Interviewer: The target is the PID domain of human Disabled homolog 2. Where does the minibinder sit on it?

Designer: Along a strand, the neighbouring helix and nearby loops. Every structure and binding change here is computed, and none is confirmed by measurement.

Interviewer: The target sequence is GDGVKYKAKLIGIDDVPDARGDKMSQDSMMKLKGMAAAGRSQGQHKQRIWVNISLSGIKIIDEKTGVIEHEHPVNKISFIARDVTDNRAFGYVCGGEGQHQFFAIKTGQQAEPLVVDLKDLFQVIYNVKKKEEEKKKIEEASKAVENGSEAL

The starting binder, our first parent sequence, is EEEFRLDDDNPYEFRFRHKGPDGREQEATVRIIRLDDNIIAEYFSSDDSLALARFASEEEAREFLAELRAQ

In silico complex, binder last:
Amino acid sequence: GDGVKYKAKLIGIDDVPDARGDKMSQDSMMKLKGMAAAGRSQGQHKQRIWVNISLSGIKIIDEKTGVIEHEHPVNKISFIARDVTDNRAFGYVCGGEGQHQFFAIKTGQQAEPLVVDLKDLFQVIYNVKKKEEEKKKIEEASKAVENGSEAL
Amino acid sequence: EEEFRLDDDNPYEFRFRHKGPDGREQEATVRIIRLDDNIIAEYFSSDDSLALARFASEEEAREFLAELRAQ
């Protein structure tokens, strides 16, 4: 399997107006937690999931069935934040222009290592892309020099 | 107040006060790193709060920072 899996529960998914924002994200988290509490009083429980973090981005996997129910590539994730009121919660904003969704996650352990893993993932992906672009620039510059030297 | 400029070798770091989600005034530190066409901002609000923002352009990053500073 690719990446690292974290045991978690899905608090909820909320449509949000912007790709980024602390206040927007915290407001959505509180809204979703309130809806989850109301559902609990009606006998509903948060869905148990695995959160898989890999070079492919974030996958939300149903714990019972193993089905990947949501898959968000890194380039569709625009904001990630811990819940300032709950060390075992974080969320992220995903989607394209005009279709942003906030996913609220309750983690089995502290959320900070998971958020740090996401930071490291972004850095690894961008470092690989940067190295590839540097190699292409060096190859193009070397070819230009060779062509200039061969002009006679 | 200095206008920030993104540089491959010199990440920008800003410190400023803003109201957090709970309404309390907090200090935030924002570090901005440019990677090719992508700009990543890490920021900490108070102790160990951590949020990550990904931007597609320098203009988007400037707008986000302006909004944070206005809080």

True or false: a variant with leucine in place of Ser49 and methionine in place of Leu50 binds about as well as this parent?

Designer: False; it is predicted to bind far better, and becomes the parent sequence. On the binder's fourth strand, Ser49 only grazes target Val84, whereas Leu49 rests against target Val115, Val116 and Lys119. Position 50 trades target Val115 for Arg82 and Val84. Covering more nonpolar helix surface plausibly helps, though neither replacement is tested alone.

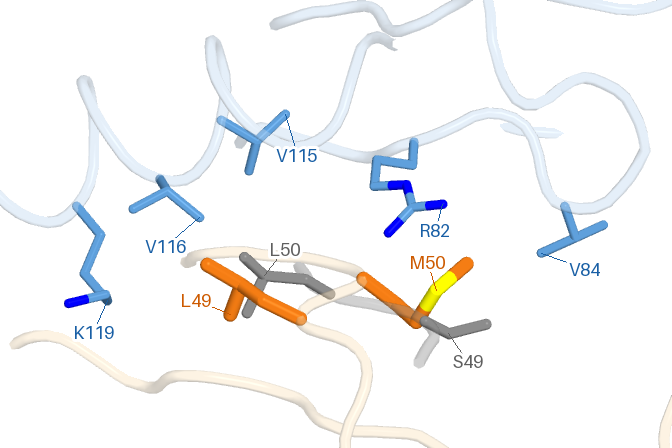
Leucine in place of Ser49 and methionine in place of Leu50, old side chains gray and new orange, with target Arg82, Val84, Val115, Val116 and Lys119 blue. In every panel, a dashed line is a polar contact in that particular model; the text goes by what most predictions agree on, which may be fewer bonds.

Interviewer: What happens with arginine in place of Leu35 and serine in place of Asp48?

Designer: Predicted binding goes down, so the parent stays. Leu35, on the second strand, lies against target Phe122, Gln123 and Tyr126. Arginine hydrogen-bonds to Gln123 but leaves Phe122. That may outweigh any relief from removing Asp48's negative charge near target Glu112.

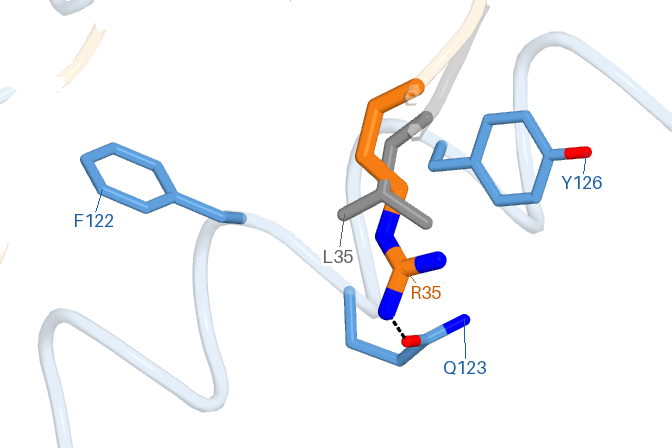
Arginine in place of Leu35, with target Phe122, Gln123 and Tyr126.

Interviewer: Is arginine in place of Leu35 deleterious alongside valine in place of Asn38?

Designer: Yes, the pair is predicted to be deleterious. Arg35 hydrogen-bonds to target Tyr126 but gives up Phe122 and Gln123, and approaches the target's positive Lys130, which may repel it. On the third strand, Asn38 has no lasting contact, and valine merely brushes target Lys129.

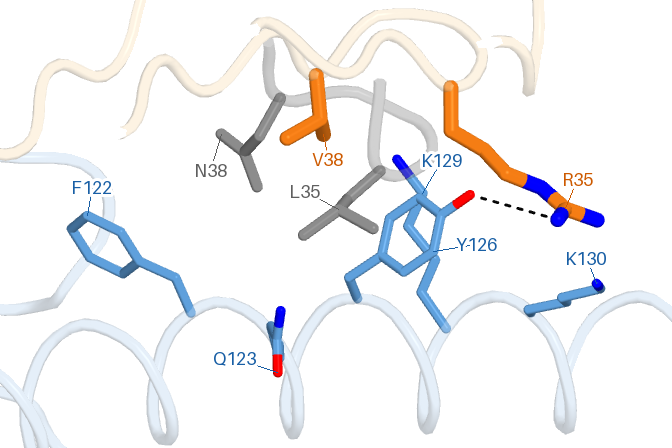
Arginine in place of Leu35 and valine in place of Asn38, with target Phe122, Tyr126, Lys129 and Lys130.

Interviewer: Phenylalanine in place of Tyr43, with serine in place of Asp48, leaves binding about equal. True or false?

Designer: False; modelled binding improves, and both carry forward. Neither ring at position 43, on the third strand, steadily touches the target. Serine removes a negative charge beside target Glu112, so reduced repulsion is a reasonable inference, although phenylalanine could contribute indirectly.

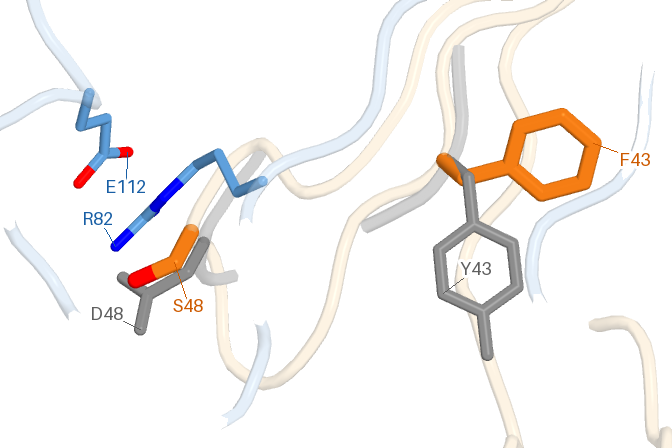
Serine in place of Asp48 and phenylalanine in place of Tyr43, with target Arg82 and Glu112.

Interviewer: How does binding respond to tryptophan in place of Leu49 and methionine in place of Leu52?

Designer: It is expected to fall sharply. Trp49 reaches target Ile80 but loses Val116 and a backbone hydrogen bond to Glu112. Met52 keeps its strand pairing with target Ile80 but exchanges Val115, Leu118 and Lys119 for Phe122. The leucines seem to fit the helix better, and both stay.

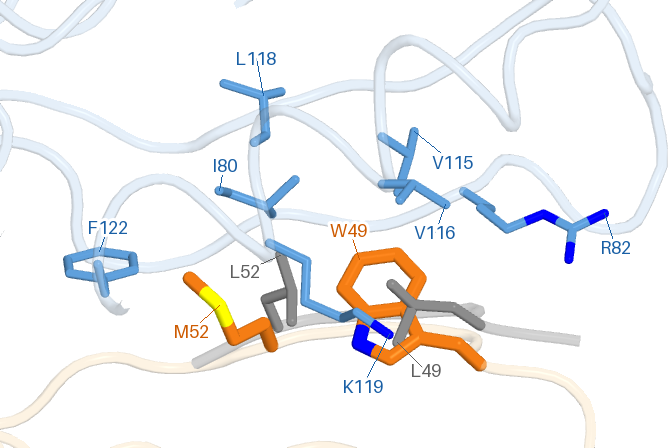
Tryptophan in place of Leu49 and methionine in place of Leu52, with target Ile80, Val115, Val116, Leu118 and Phe122.

Interviewer: Is it harmful to put isoleucine in place of Met50 and leucine in place of Ala51?

Designer: No, it is computed to be neutral, and the parent stands. Ile50 keeps the backbone bond to target Arg82 but loses methionine's packing there. Leu51 adds target Asp22 and Phe79 to alanine's contact with Ala81. Loss and gain may cancel.

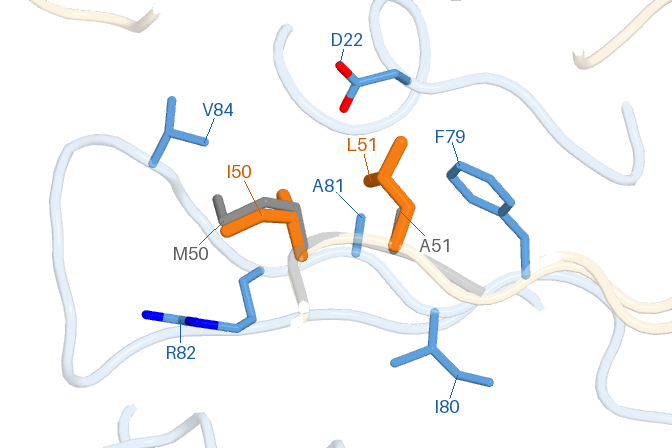
Isoleucine in place of Met50 and leucine in place of Ala51, with target Asp22, Phe79, Ala81 and Arg82.

Interviewer: True or false: a variant with tyrosine in place of Ile33 and tryptophan in place of Ala51 matches the parent sequence?

Designer: True, predicted binding is about equal, and neither is kept. Position 33, on the second strand, skims target Gln123 before and Lys119 after. Trp51 extends to target Asp22 and Phe79, so bulk appears tolerated there without clear benefit.

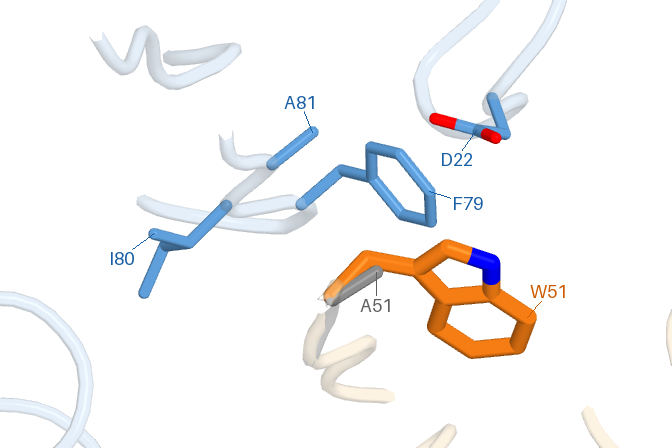
Tryptophan in place of Ala51, with target Asp22, Phe79, Ile80 and Ala81.

Interviewer: What follows from glutamate in place of Met50 and tryptophan in place of Arg54?

Designer: Computed binding drops steeply. Arg54, on the fourth strand, hydrogen-bonds to the backbone of target Val74, Asn75 and Ile77, a job suited to arginine's spread of donor groups. Tryptophan loses those bonds, and Glu50's new salt bridge to target Arg82 apparently cannot compensate.

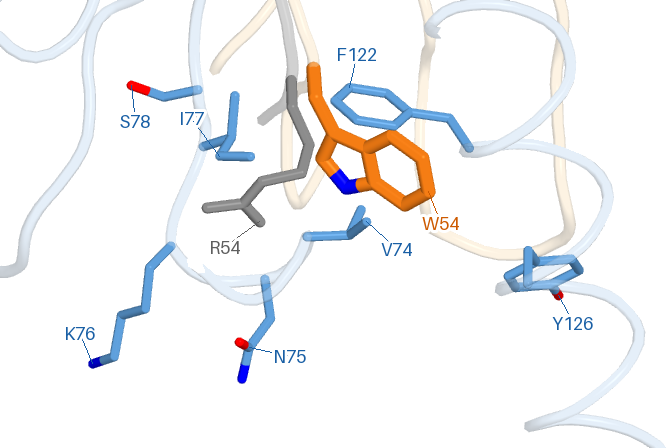
Tryptophan in place of Arg54, with target Val74, Asn75, Ile77, Ser78 and Phe122.

Interviewer: Are glutamate in place of Ala51 and leucine in place of Phe55 deleterious?

Designer: Yes, predicted binding weakens. Glu51 forms salt bridges with target Arg82 and Lys119, and Leu55, like phenylalanine, touches target Arg20. But the binder shifts, and its Leu35 loses target Phe122 and Gln123. The new charge pairs may come at the expense of packing elsewhere.

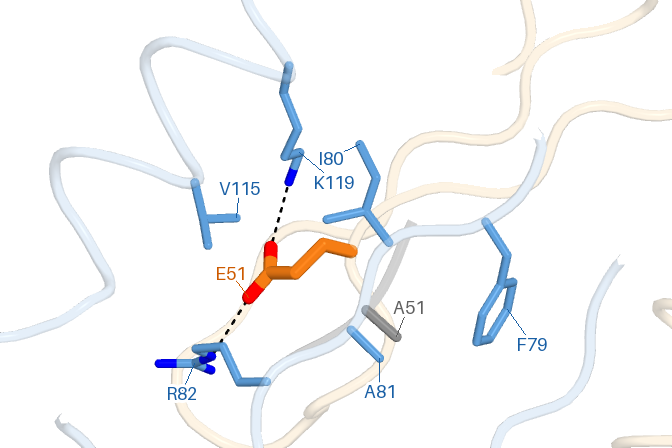
Glutamate in place of Ala51, with target Ile80, Ala81, Arg82 and Lys119.

Interviewer: Suppose I claim that threonine in place of Asp36 and tryptophan in place of Met50 change little. True?

Designer: True, modelled binding is similar, so the parent remains. Thr36, in a loop, gives up salt bridges to target Lys129 and Lys130 while touching Tyr126 and Lys129. Trp50 leans on target Asp22 instead of Arg82. New contacts from binder Asp8 and Asp9 may offset the losses.

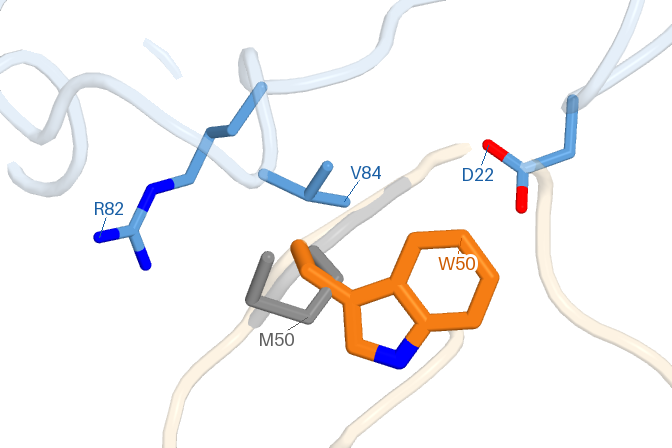
Tryptophan in place of Met50, with target Asp22, Arg82 and Val84.

Interviewer: What happens with histidine in place of Arg54 and arginine in place of Phe55?

Designer: Binding is predicted to fall greatly. No reliable placement of the binder emerges, so new contacts cannot be read. Histidine may be too short to reach the target loop, and Arg55 would put a positive charge where phenylalanine meets target Arg20.

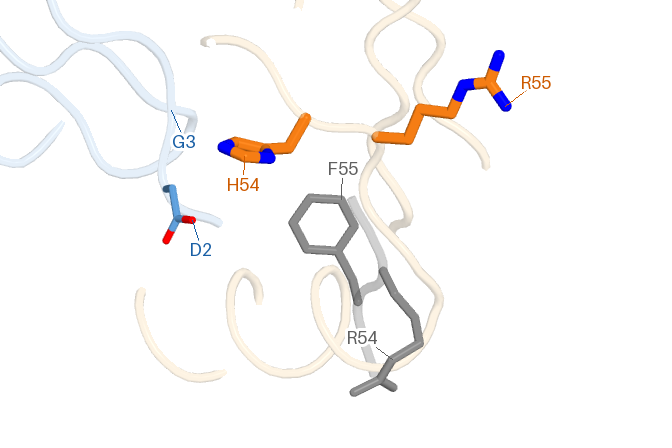
Histidine in place of Arg54 and arginine in place of Phe55, the old binder overlaid on the new pose, with target Asp2 and Gly3.

Interviewer: Do aspartate in place of Glu3 and proline in place of Ala56 hurt?

Designer: No; they bring a slight predicted advantage, and this variant becomes the parent sequence. Both sit in loops. Before and after, position 3 has no stable contact and position 56 just grazes target Arg20, so local contacts don't explain it. Elsewhere, binder Asp8 and Asp9 gain hydrogen bonds to target Tyr126 and Gln123, while binder Glu60 loses its salt bridge to Arg20.

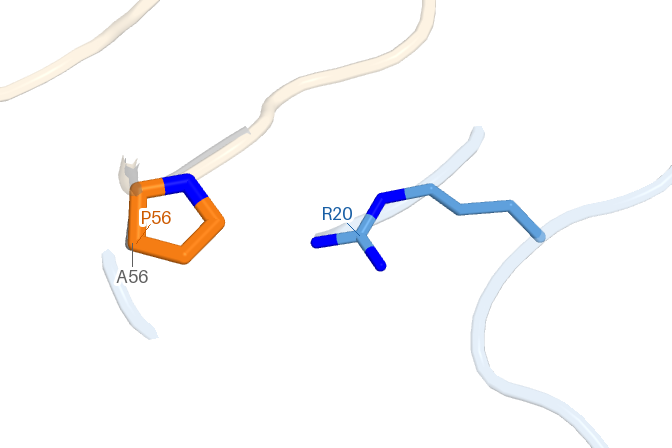
Proline in place of Ala56, with target Arg20.

Interviewer: True or false: arginine in place of Leu35 plus leucine in place of Phe55 leaves binding level?

Designer: False; the variant is modelled to bind far worse. Arg35 again trades target Phe122 for a hydrogen bond to Gln123, and those new bonds from binder Asp8 and Asp9 disappear. Leu55 still meets target Arg20, so the damage seems to lie mainly along the helix.

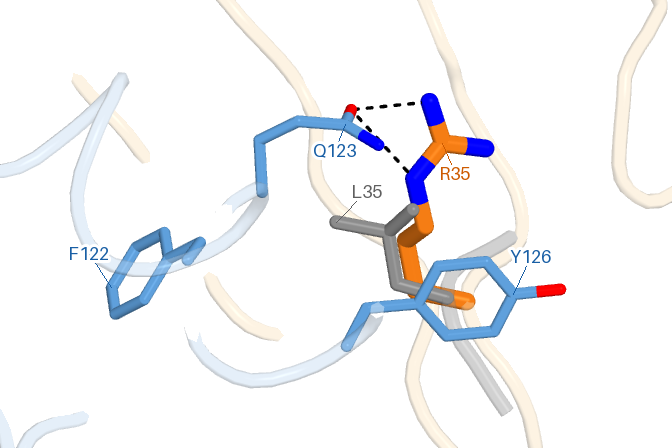
Arginine in place of Leu35, with target Phe122, Gln123 and Tyr126.

Interviewer: Where does binding go with arginine in place of Leu35 and glutamine in place of Glu60?

Designer: Down, in the prediction. On the binder's helix, position 60 goes from no steady contact to brushing target Arg20. Arg35 retains all of leucine's partners here, so losing target Phe122 cannot be the whole explanation. A charged side chain may simply suit this aromatic patch poorly; binder Asp9 and Asp36 also lose contact with target Tyr126.

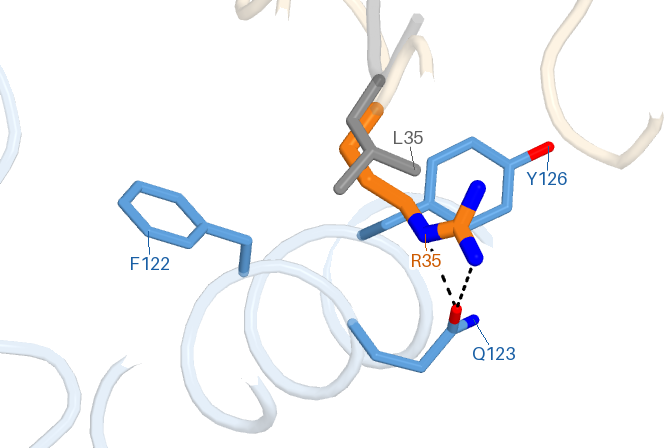
Arginine in place of Leu35, beside target Phe122, Gln123 and Tyr126.

Interviewer: Is glycine in place of Asp47, with leucine in place of Phe55, deleterious?

Designer: Slightly, according to the prediction. Loop position 47 hardly reaches target Glu112 either way. Leu55 keeps target Arg20, but binder Phe64 loses target Arg20 and Gly21, perhaps accounting for the small cost.

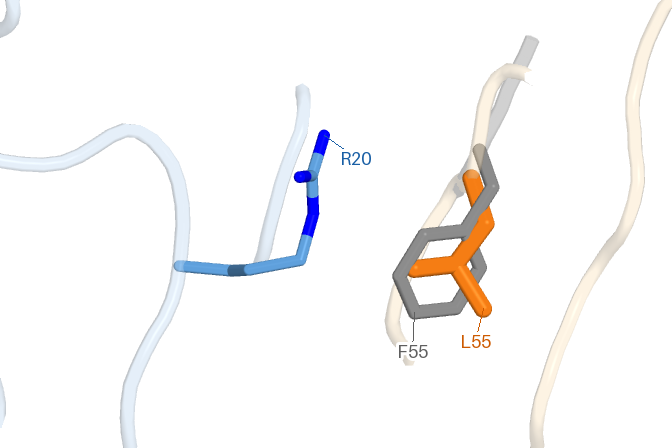
Leucine in place of Phe55, with target Arg20.

Interviewer: What do phenylalanine in place of Met50 and proline in place of Arg54 do?

Designer: Expected binding falls a long way. Pro54 loses the bonds to target Val74, Asn75 and Ile77 and, lacking a backbone amide hydrogen, the pairing with Ser78. Phe50 also gives up packing against target Arg82, so both could contribute.

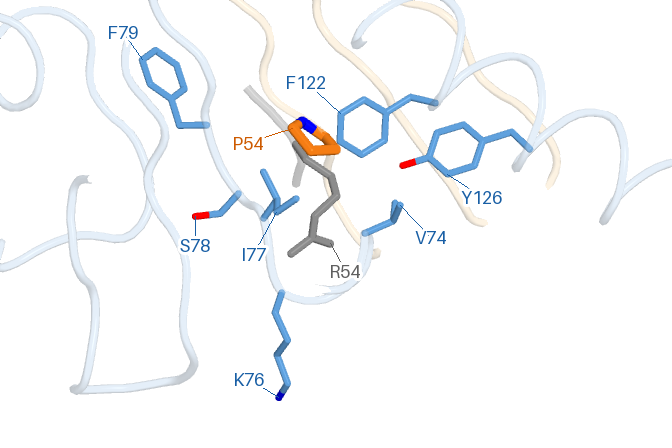
Proline in place of Arg54, with target Val74, Ile77, Ser78 and Phe122.

Interviewer: With phenylalanine in place of Arg54 and glutamate in place of Phe55, binding is about unchanged. True or false?

Designer: False; it is predicted to be far weaker, with no trustworthy pose to inspect. Phenylalanine cannot supply arginine's side-chain hydrogen bonds, and glutamate removes the ring lying against target Arg20, but either cause is conjecture.

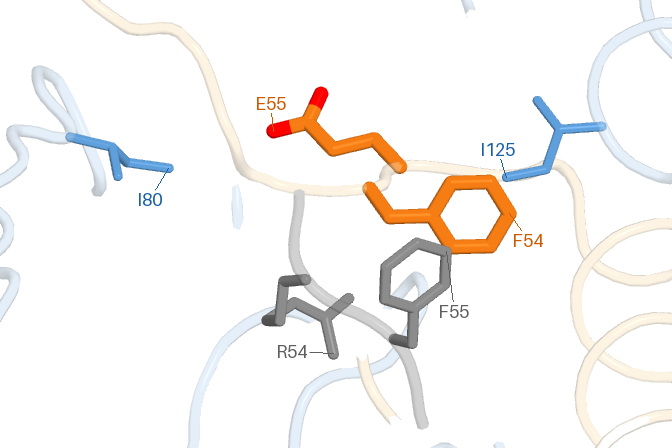
Phenylalanine in place of Arg54 and glutamate in place of Phe55, the old binder overlaid on the new pose, with target Ile80 and Ile125.

Interviewer: Are glycine in place of Asp36 and glutamate in place of Ser48 harmful?

Designer: Yes, computed binding slips slightly. Gly36 loses the salt bridges to target Lys129 and Lys130 and most contact with Tyr126. Unlike serine, Glu48 forms a salt bridge with target Arg82, but it returns negative charge beside Glu112, which may cancel that gain.

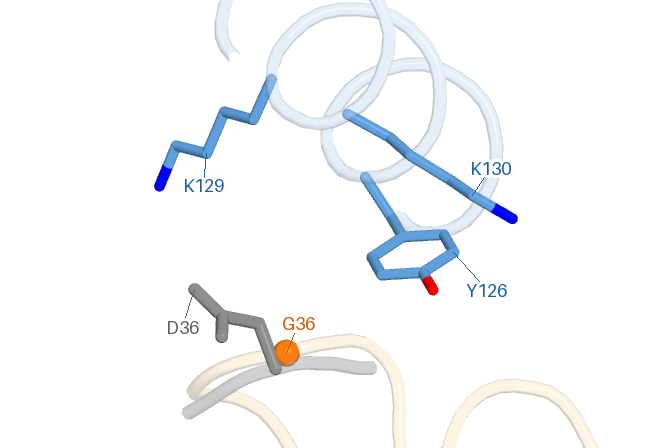
Glycine in place of Asp36, with target Tyr126, Lys129 and Lys130.

Interviewer: Which design comes out best overall?

Designer: The one carrying Asp3, Phe43, Ser48, Leu49, Met50 and Pro56. It is predicted to bind far better than the start, with a confidently modelled interface. Its sequence is EEDFRLDDDNPYEFRFRHKGPDGREQEATVRIIRLDDNIIAEFFSSDSLMALARFPSEEEAREFLAELRAQ

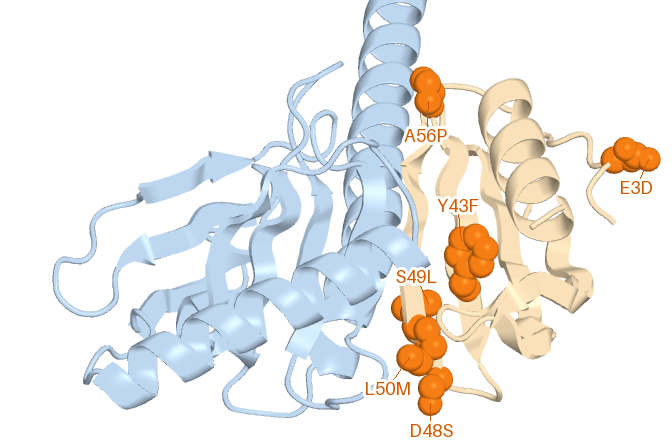
The final complex, target pale blue and binder pale orange, with side chains that differ from the start as orange spheres.

Interviewer: So what does this target want from a binder?

Designer: The predictions favor a strand whose backbone pairs with target Ser78, Ile80 and Arg82. From it, leucines at binder positions 49 and 52 cover the helix around target Val115 and Lys119, while arginine at 54 hydrogen-bonds to the backbone of target Val74, Asn75 and Ile77. They also favor nonpolar leucine at 35, against target Phe122 and Tyr126.

Weaker preferences in the binder are a small neutral residue at 48 and phenylalanine at 55. Positions 50 and 51 accept several hydrophobic side chains, and Asp36's salt bridges appear replaceable.

Because the replacements come in pairs, individual roles remain inferences. Still, the predictions argue against replacing Arg54, putting arginine at 35, swapping the leucines at 49 and 52 for bulkier or longer residues, or adding glutamate at 48, 50 or 51 just to gain a salt bridge.